The surface this nanobody covers is a mostly helical patch on a carrier domain-containing protein from Actinomycetes. Phenylalanine, leucine and methionine side chains lie across it, with a serine and threonine at one end and acidic residues around the edges. Nothing here was measured at the bench: the structures and outcomes alike are computed predictions.

Target sequence: MPGTTTTDRARIVAEISAALHDVLDYDLPELTEDSRLFDELGLDSTGVFEMLMRLEESLDIEFDTDSLEMAHFASVRSLTDFIAAESGARG

Starting nanobody: QVQLVESGGGLVQPGGSLRLSCAASGRFISFLTMNWVRQPPGKGLEWVSGINYDGSEKTYADSVEGRFTIIRDNDKKMVYLQMTSLKTEDTAVYYCARTEGLNGRLVYEGQGTQVTVSS

A model of the two together, with the target as the first chain:
Amino acid sequence: MPGTTTTDRARIVAEISAALHDVLDYDLPELTEDSRLFDELGLDSTGVFEMLMRLEESLDIEFDTDSLEMAHFASVRSLTDFIAAESGARG
Amino acid sequence: QVQLVESGGGLVQPGGSLRLSCAASGRFISFLTMNWVRQPPGKGLEWVSGINYDGSEKTYADSVEGRFTIIRDNDKKMVYLQMTSLKTEDTAVYYCARTEGLNGRLVYEGQGTQVTVSS
């Protein structure tokens, strides 16, 4: 592996997309960052739980449960932004 | 991994009350929809009650509505079933269960807790 362990945005989006395909048991429409997880794709709180378990493993990260909110799962963008902030270094 | 441990069952007379407890352990418990299900003697599982992740929505089977109350305390990782006006028909093993996937499948792993309502 290269020395970069930071998660770039493209990898985060790809892992979110893979997790959505695994968690949501139907043929998903083409996903974009603006795809809405709850009211468009049908994710519920159980699906959020499943997503969190999968994303911790696939991204090799450990979420801070105190900072997690349901609102972070509103869209692919919002979840990507949250994960990037959690795994990225703040200057 | 989520583990669920039930307790609080016992022998009670008709019209009595019991409070069942479910101790949950594992990551992200506060995001789960939680349920109580029961298995009466010689019968299959039947769903009793559910509560969404923050407790804002509670649902009940018709047979228990008005008599049972589901409660959750996410800080303590507990789910409760407050049972009142118990009937002999409530006799069953009660299990705490989480909802899994979009199909609404119920997953339970505990041994359950026996409730016996008898004169």

Residues are numbered sequentially along each chain, without an antibody numbering scheme. Every change was made to the nanobody, and each variant was compared with the current lead, the best design up to that point.

The first variant carried E100Q in CDR3, the third binding loop, where the glutamate sat close to another negative charge, target E50. Predicted affinity was essentially unchanged, and the starting design remained the current lead. The glutamine only grazed target T46 and E50, which suggests that the like charges had cost little.

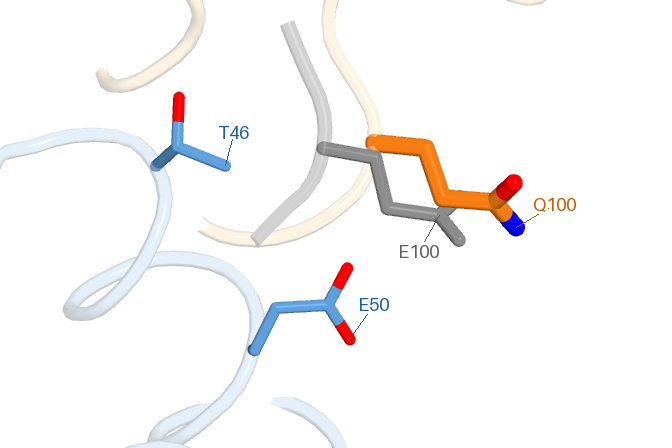
E100Q near target T46 and E50, with the old side chain in gray, the new one in orange and target residues in blue. Dashes in these pictures mark polar contacts in a single prediction; a bond that most other predictions lack is treated as absent in the text.

Next came F28N with N103E. F28, in CDR1, lay against target F49, L52, M53, E56, F63, T65 and L68, while N103 had no steady partner. The variant was far inferior by the score and could not be placed on the target with confidence. Trading a broad hydrophobic ring for a small amide is the likeliest cause, though the added negative charge may have contributed.

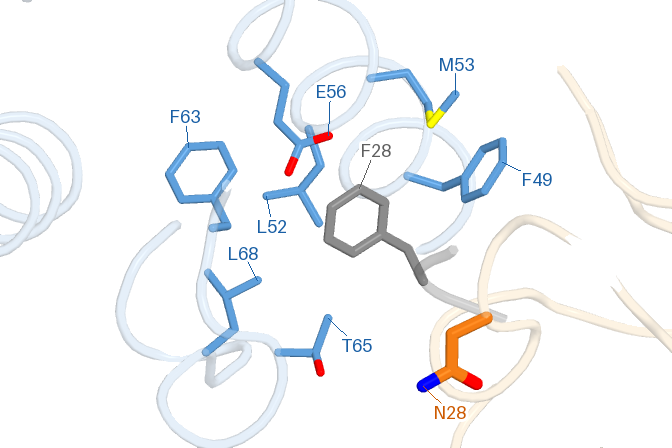
F28N, overlaid on the earlier design's pose, with target F49, L52, M53, E56, F63, T65 and L68.

E100R reversed the charge of the glutamate near target E50. Predicted affinity decreased, and no reliable binding arrangement emerged. A salt bridge might have seemed plausible, but neither removing nor reversing this charge had helped, and there were no contacts to explain why.

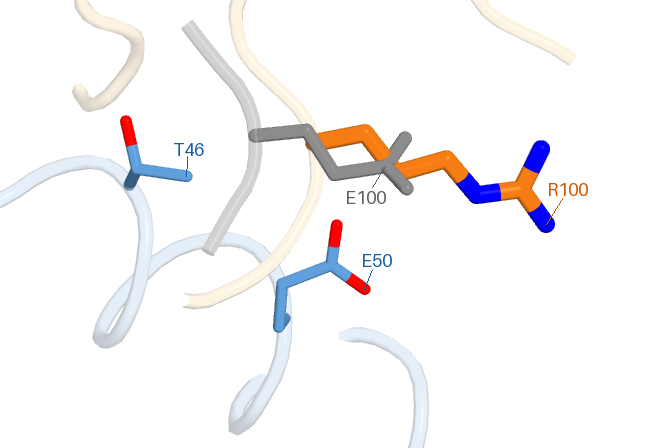
E100R beside target T46 and E50.

F28M and L32I altered the ring lying across the target's hydrophobic patch and a leucine resting on target F49. Together they were predicted to be very harmful, leaving the nanobody's placement uncertain. Both replacements are hydrophobic, so shape probably matters as well as greasiness at one or both positions.

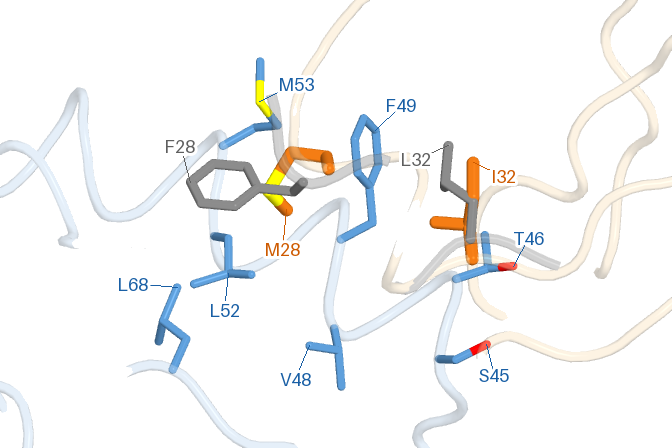
F28M and L32I, overlaid on the earlier design's pose, with target S45, T46, V48, F49, L52, M53 and L68.

R98Y and G101S changed two lightly engaged CDR3 residues: R98 brushed target F49 and E50, and G101 brushed target T46. This variant was superior by the score and became the current lead. Y98 found no lasting contact, but S101 sat against target T46 and hydrogen-bonded to target D44 and the backbone of G47. A small hydroxyl suits the polar start of a helix, making the serine a plausible contributor, although this pair could not separate the two effects.

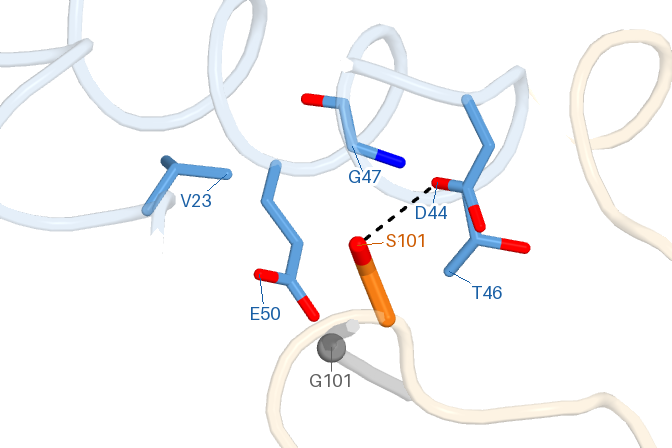
G101S among target V23, D44, T46, G47 and E50.

F31T was then paired with T99R. F31 nestled among target V48, L52, L68 and M70, with its backbone hydrogen-bonded to target S45, and the backbone of T99 bonded to target T46. Predicted affinity decreased sharply, and the complex had no dependable geometry. Threonine may be too small to fill the ring's place, or arginine too bulky so near the helix.

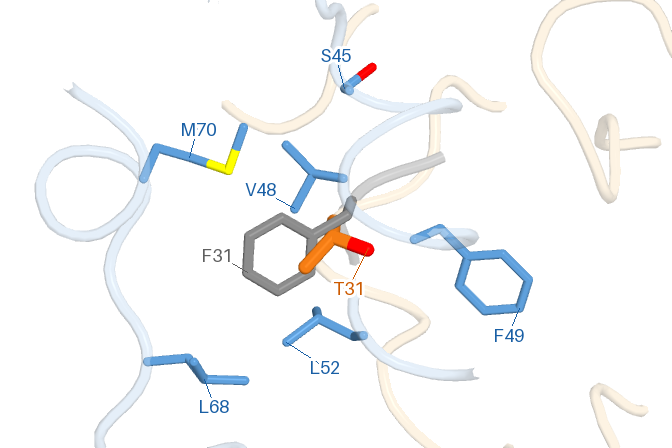
F31T with target S45, V48, F49, L52, L68 and M70.

Another variant combined S101G with L102P. The serine had touched target D44, T46 and G47, and the leucine had leaned on target L24 and D25. The pair was predicted to be harmful. Glycine merely skimmed target T46 and E50 and proline held no steady contact, losses that apparently outweighed a new contact between the nanobody's F31 and target E69.

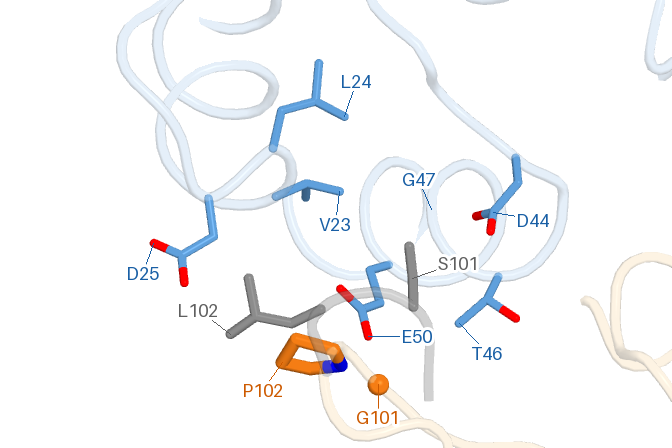
S101G and L102P with target V23, L24, D25, D44, T46, G47 and E50.

S30K lengthened a CDR1 residue that had no regular contact with the target. Predicted affinity increased, and the change joined R98Y and G101S in the current lead. The lysine lay along target T65 and L68 and hydrogen-bonded to their backbones, while the nanobody's F28 lost contact with T65. Reach probably explains the gain, since lysine can pack with its carbon chain while offering its amine to backbone carbonyls.

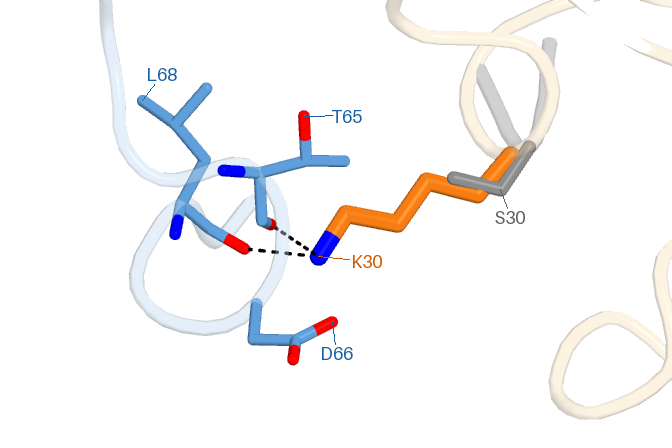
S30K beside target T65, D66 and L68.

K30F and L102M replaced that lysine on target T65 and L68 and the leucine on target L24 and D25. The result was inferior by the score. M102 reached target L24, L43, D44 and G47, and the nanobody's F28 regained target T65, but F30 hardly met T65 at all. A phenyl ring cannot make lysine's hydrogen bonds, and their loss may have outweighed any benefit from methionine.

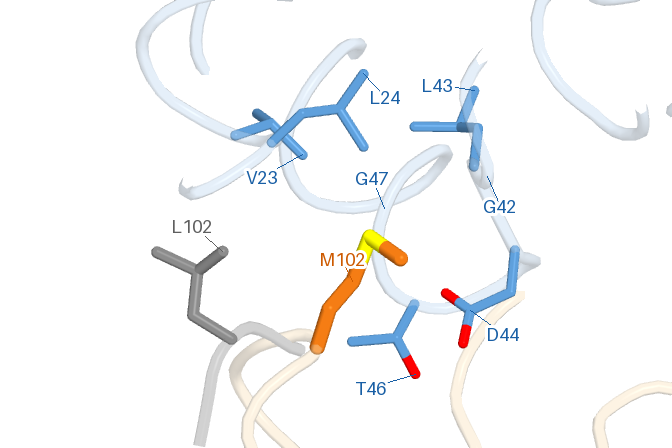
L102M among target V23, L24, G42, L43, D44, T46 and G47.

K30S and S101G restored two starting residues. In the current lead, K30 bonded to the backbone of target T65 and L68, while S101 now simply rested on target T46. A large decrease in predicted affinity followed, with no trustworthy placement of the nanobody. Loosening the hold of CDR1 and CDR3 together may have been too much.

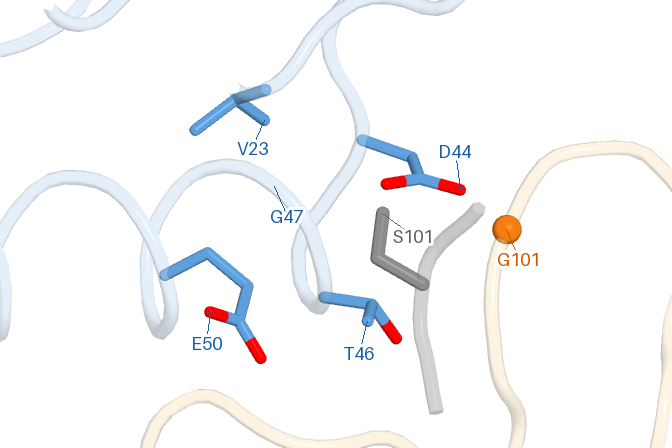
S101G, from the paired variant, with target V23, D44, T46, G47 and E50.

S101G was also made alone, removing the side chain that rested on target T46. It was predicted to be harmful, though less so than the pair. Glycine kept only a faint touch on T46, and contacts gained by the nanobody's R27 and F28 evidently did not compensate. This isolated a benefit of serine, perhaps from its packing or from a less flexible loop.

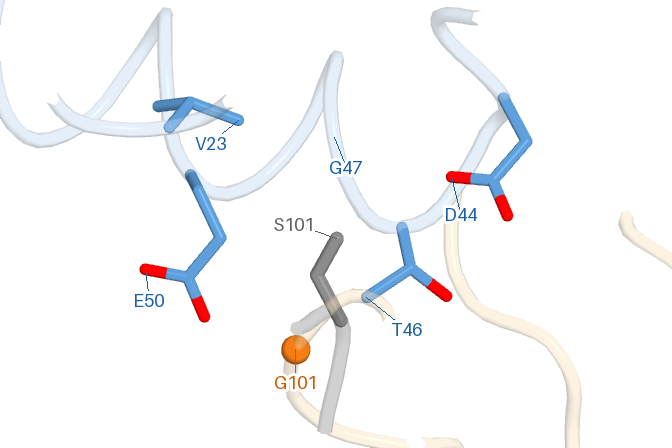
S101G alone, with target V23, D44, T46, G47 and E50.

T33P came together with Y98R. T33 had only glancing contact with target S45 and T46, and Y98 had nothing consistent. Predicted affinity increased, making this the current lead, with K30 and S101 retained. P33 settled against target T46 and the restored R98 brushed target F49 and E50, although the nanobody's T99 lost its backbone hydrogen bond to T46. Proline may add nonpolar contact and stiffen the end of CDR1, but the gain cannot be assigned to either change alone.

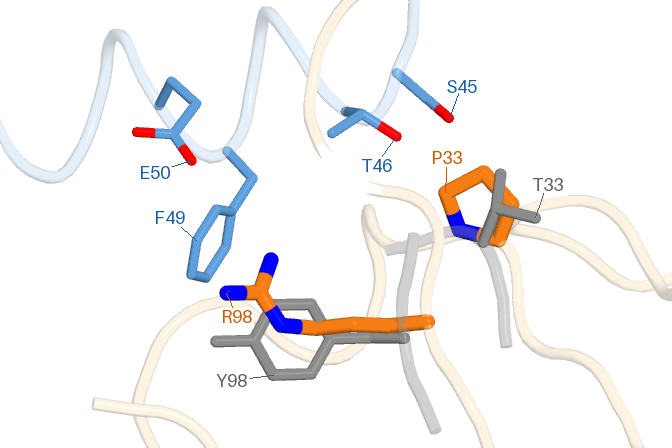
T33P and Y98R with target S45, T46, F49 and E50.

F31Y added a hydroxyl to the ring now surrounded by target V48, L52, L68, E69 and M70. By the score, this variant was far inferior, and its position on the target was unresolved. The largely hydrophobic pocket probably has little room for an extra polar group, which is also costly to pull out of water.

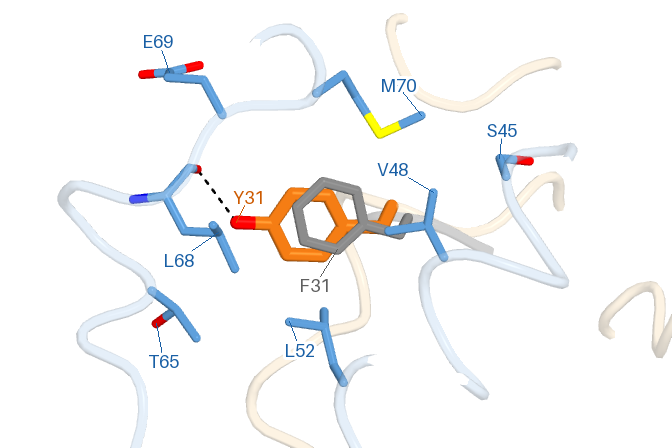
F31Y among target S45, V48, L52, T65, L68, E69 and M70.

In CDR2, Y53K replaced a tyrosine lying against target S45 and M70. Predicted affinity decreased steeply. Lysine touched the same residues, so the contacts alone do not explain the result. A flat ring may simply cover methionine better than a flexible, charged chain does.

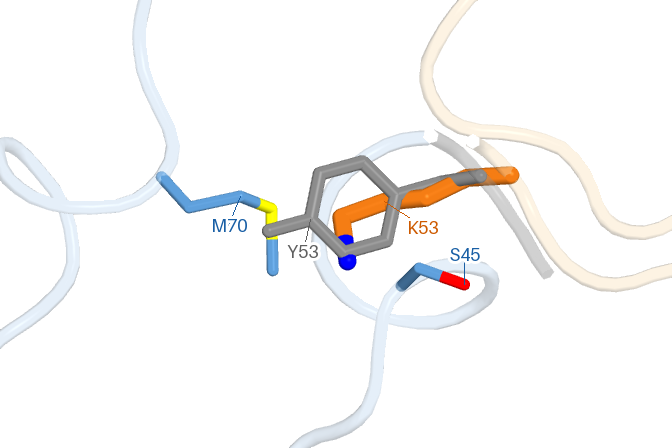
Y53K beside target S45 and M70.

F31Y appeared again, this time with R98S. F31 occupied the pocket around target V48, L52, L68 and M70, and R98 lightly touched target F49 and E50. The combination was predicted to be very harmful. Y31 stayed in the pocket and hydrogen-bonded to the backbone of target L68, while S98 made no stable contact. However, the nanobody's K30 lost its own bond to L68, and its F28 gave up target F63 and L68 while picking up T65. Accommodating the hydroxyl may disturb the neighboring residues, consistent with the result for F31Y alone.

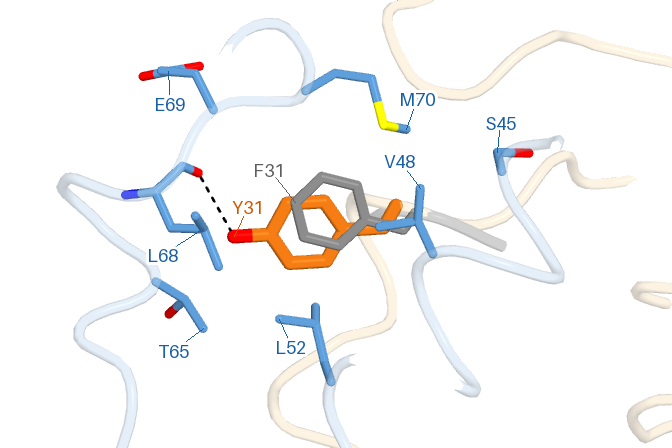
F31Y, from the paired variant, with target S45, V48, L52, T65, L68, E69 and M70.

K30F and E100L put hydrophobic residues in place of the lysine bonded to target T65 and L68 and the glutamate grazing target T46. The variant proved far inferior by the score. F30 had no persistent contact, and L100 was as loosely engaged as the glutamate had been. The lost lysine bonds are again a likely cause, though E100L may share responsibility.

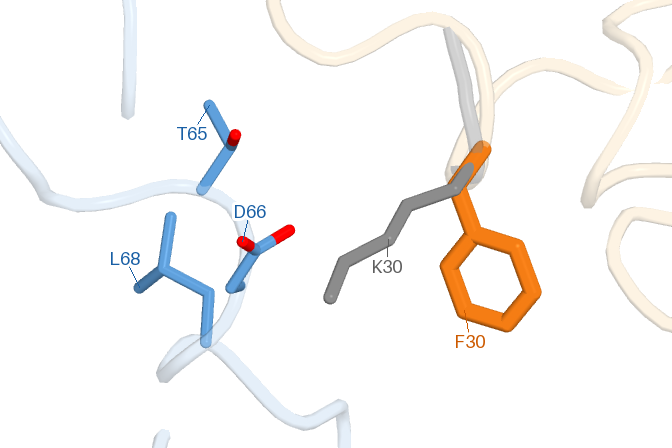
K30F near target T65, D66 and L68.

L32I moved a branch point in the side chain that pressed against target T46 and F49. Predicted affinity decreased greatly. Isoleucine kept the contact with F49 but lost T46, while the nanobody's F28 picked up target T65. Branching next to the backbone probably fits this spot poorly, which could also account for some of the harm when L32I accompanied F28M.

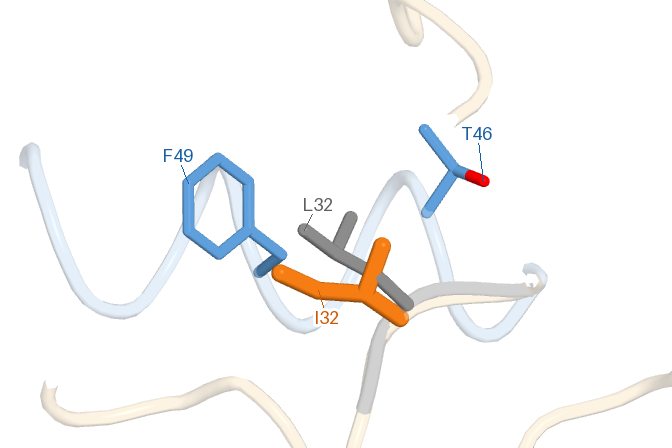
L32I against target T46 and F49.

The best design overall was the one produced by T33P and Y98R. It differed from the start by S30K, T33P and G101S, since position 98 had returned to arginine. It was far superior to the start by the score, and its interface was predicted with moderate confidence.

Final sequence: QVQLVESGGGLVQPGGSLRLSCAASGRFIKFLPMNWVRQPPGKGLEWVSGINYDGSEKTYADSVEGRFTIIRDNDKKMVYLQMTSLKTEDTAVYYCARTESLNGRLVYEGQGTQVTVSS

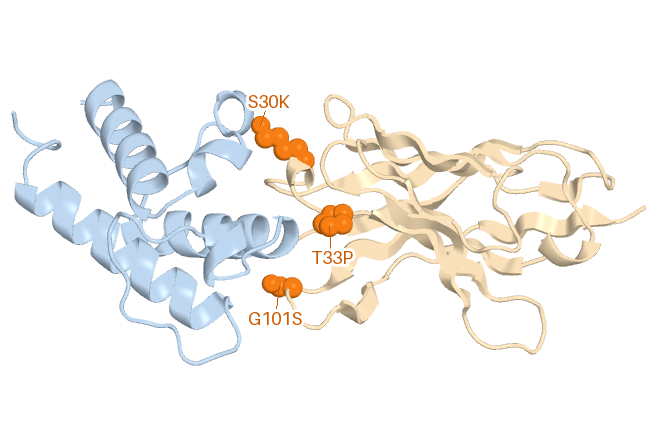
The whole final complex, with the target in pale blue, the nanobody in pale orange and side chains that differ from the start as orange spheres.

Against this target, the predictions favor a closely fitted hydrophobic CDR1. That means F28 across target F49, L52 and M53, F31 among target V48, L52, L68 and M70, and L32 on target T46 and F49, supported by the aromatic Y53 of CDR2 on target S45 and M70. The nanobody's V2 also touched target F49, and its R27 formed salt bridges with target E56 and E62, although neither position was varied.

Around that core, the predictions favor lysine at 30 to reach the backbone of target T65 and L68, and a small serine at 101 against target T46. Proline at 33 was favored in combination with arginine at 98. They argue against tyrosine at 31, isoleucine at 32, lysine at 53, arginine at 100 and glycine at 101, and, on the evidence of paired changes, against replacing F28 or K30. Even a chemically conservative swap in the core carried a large predicted cost.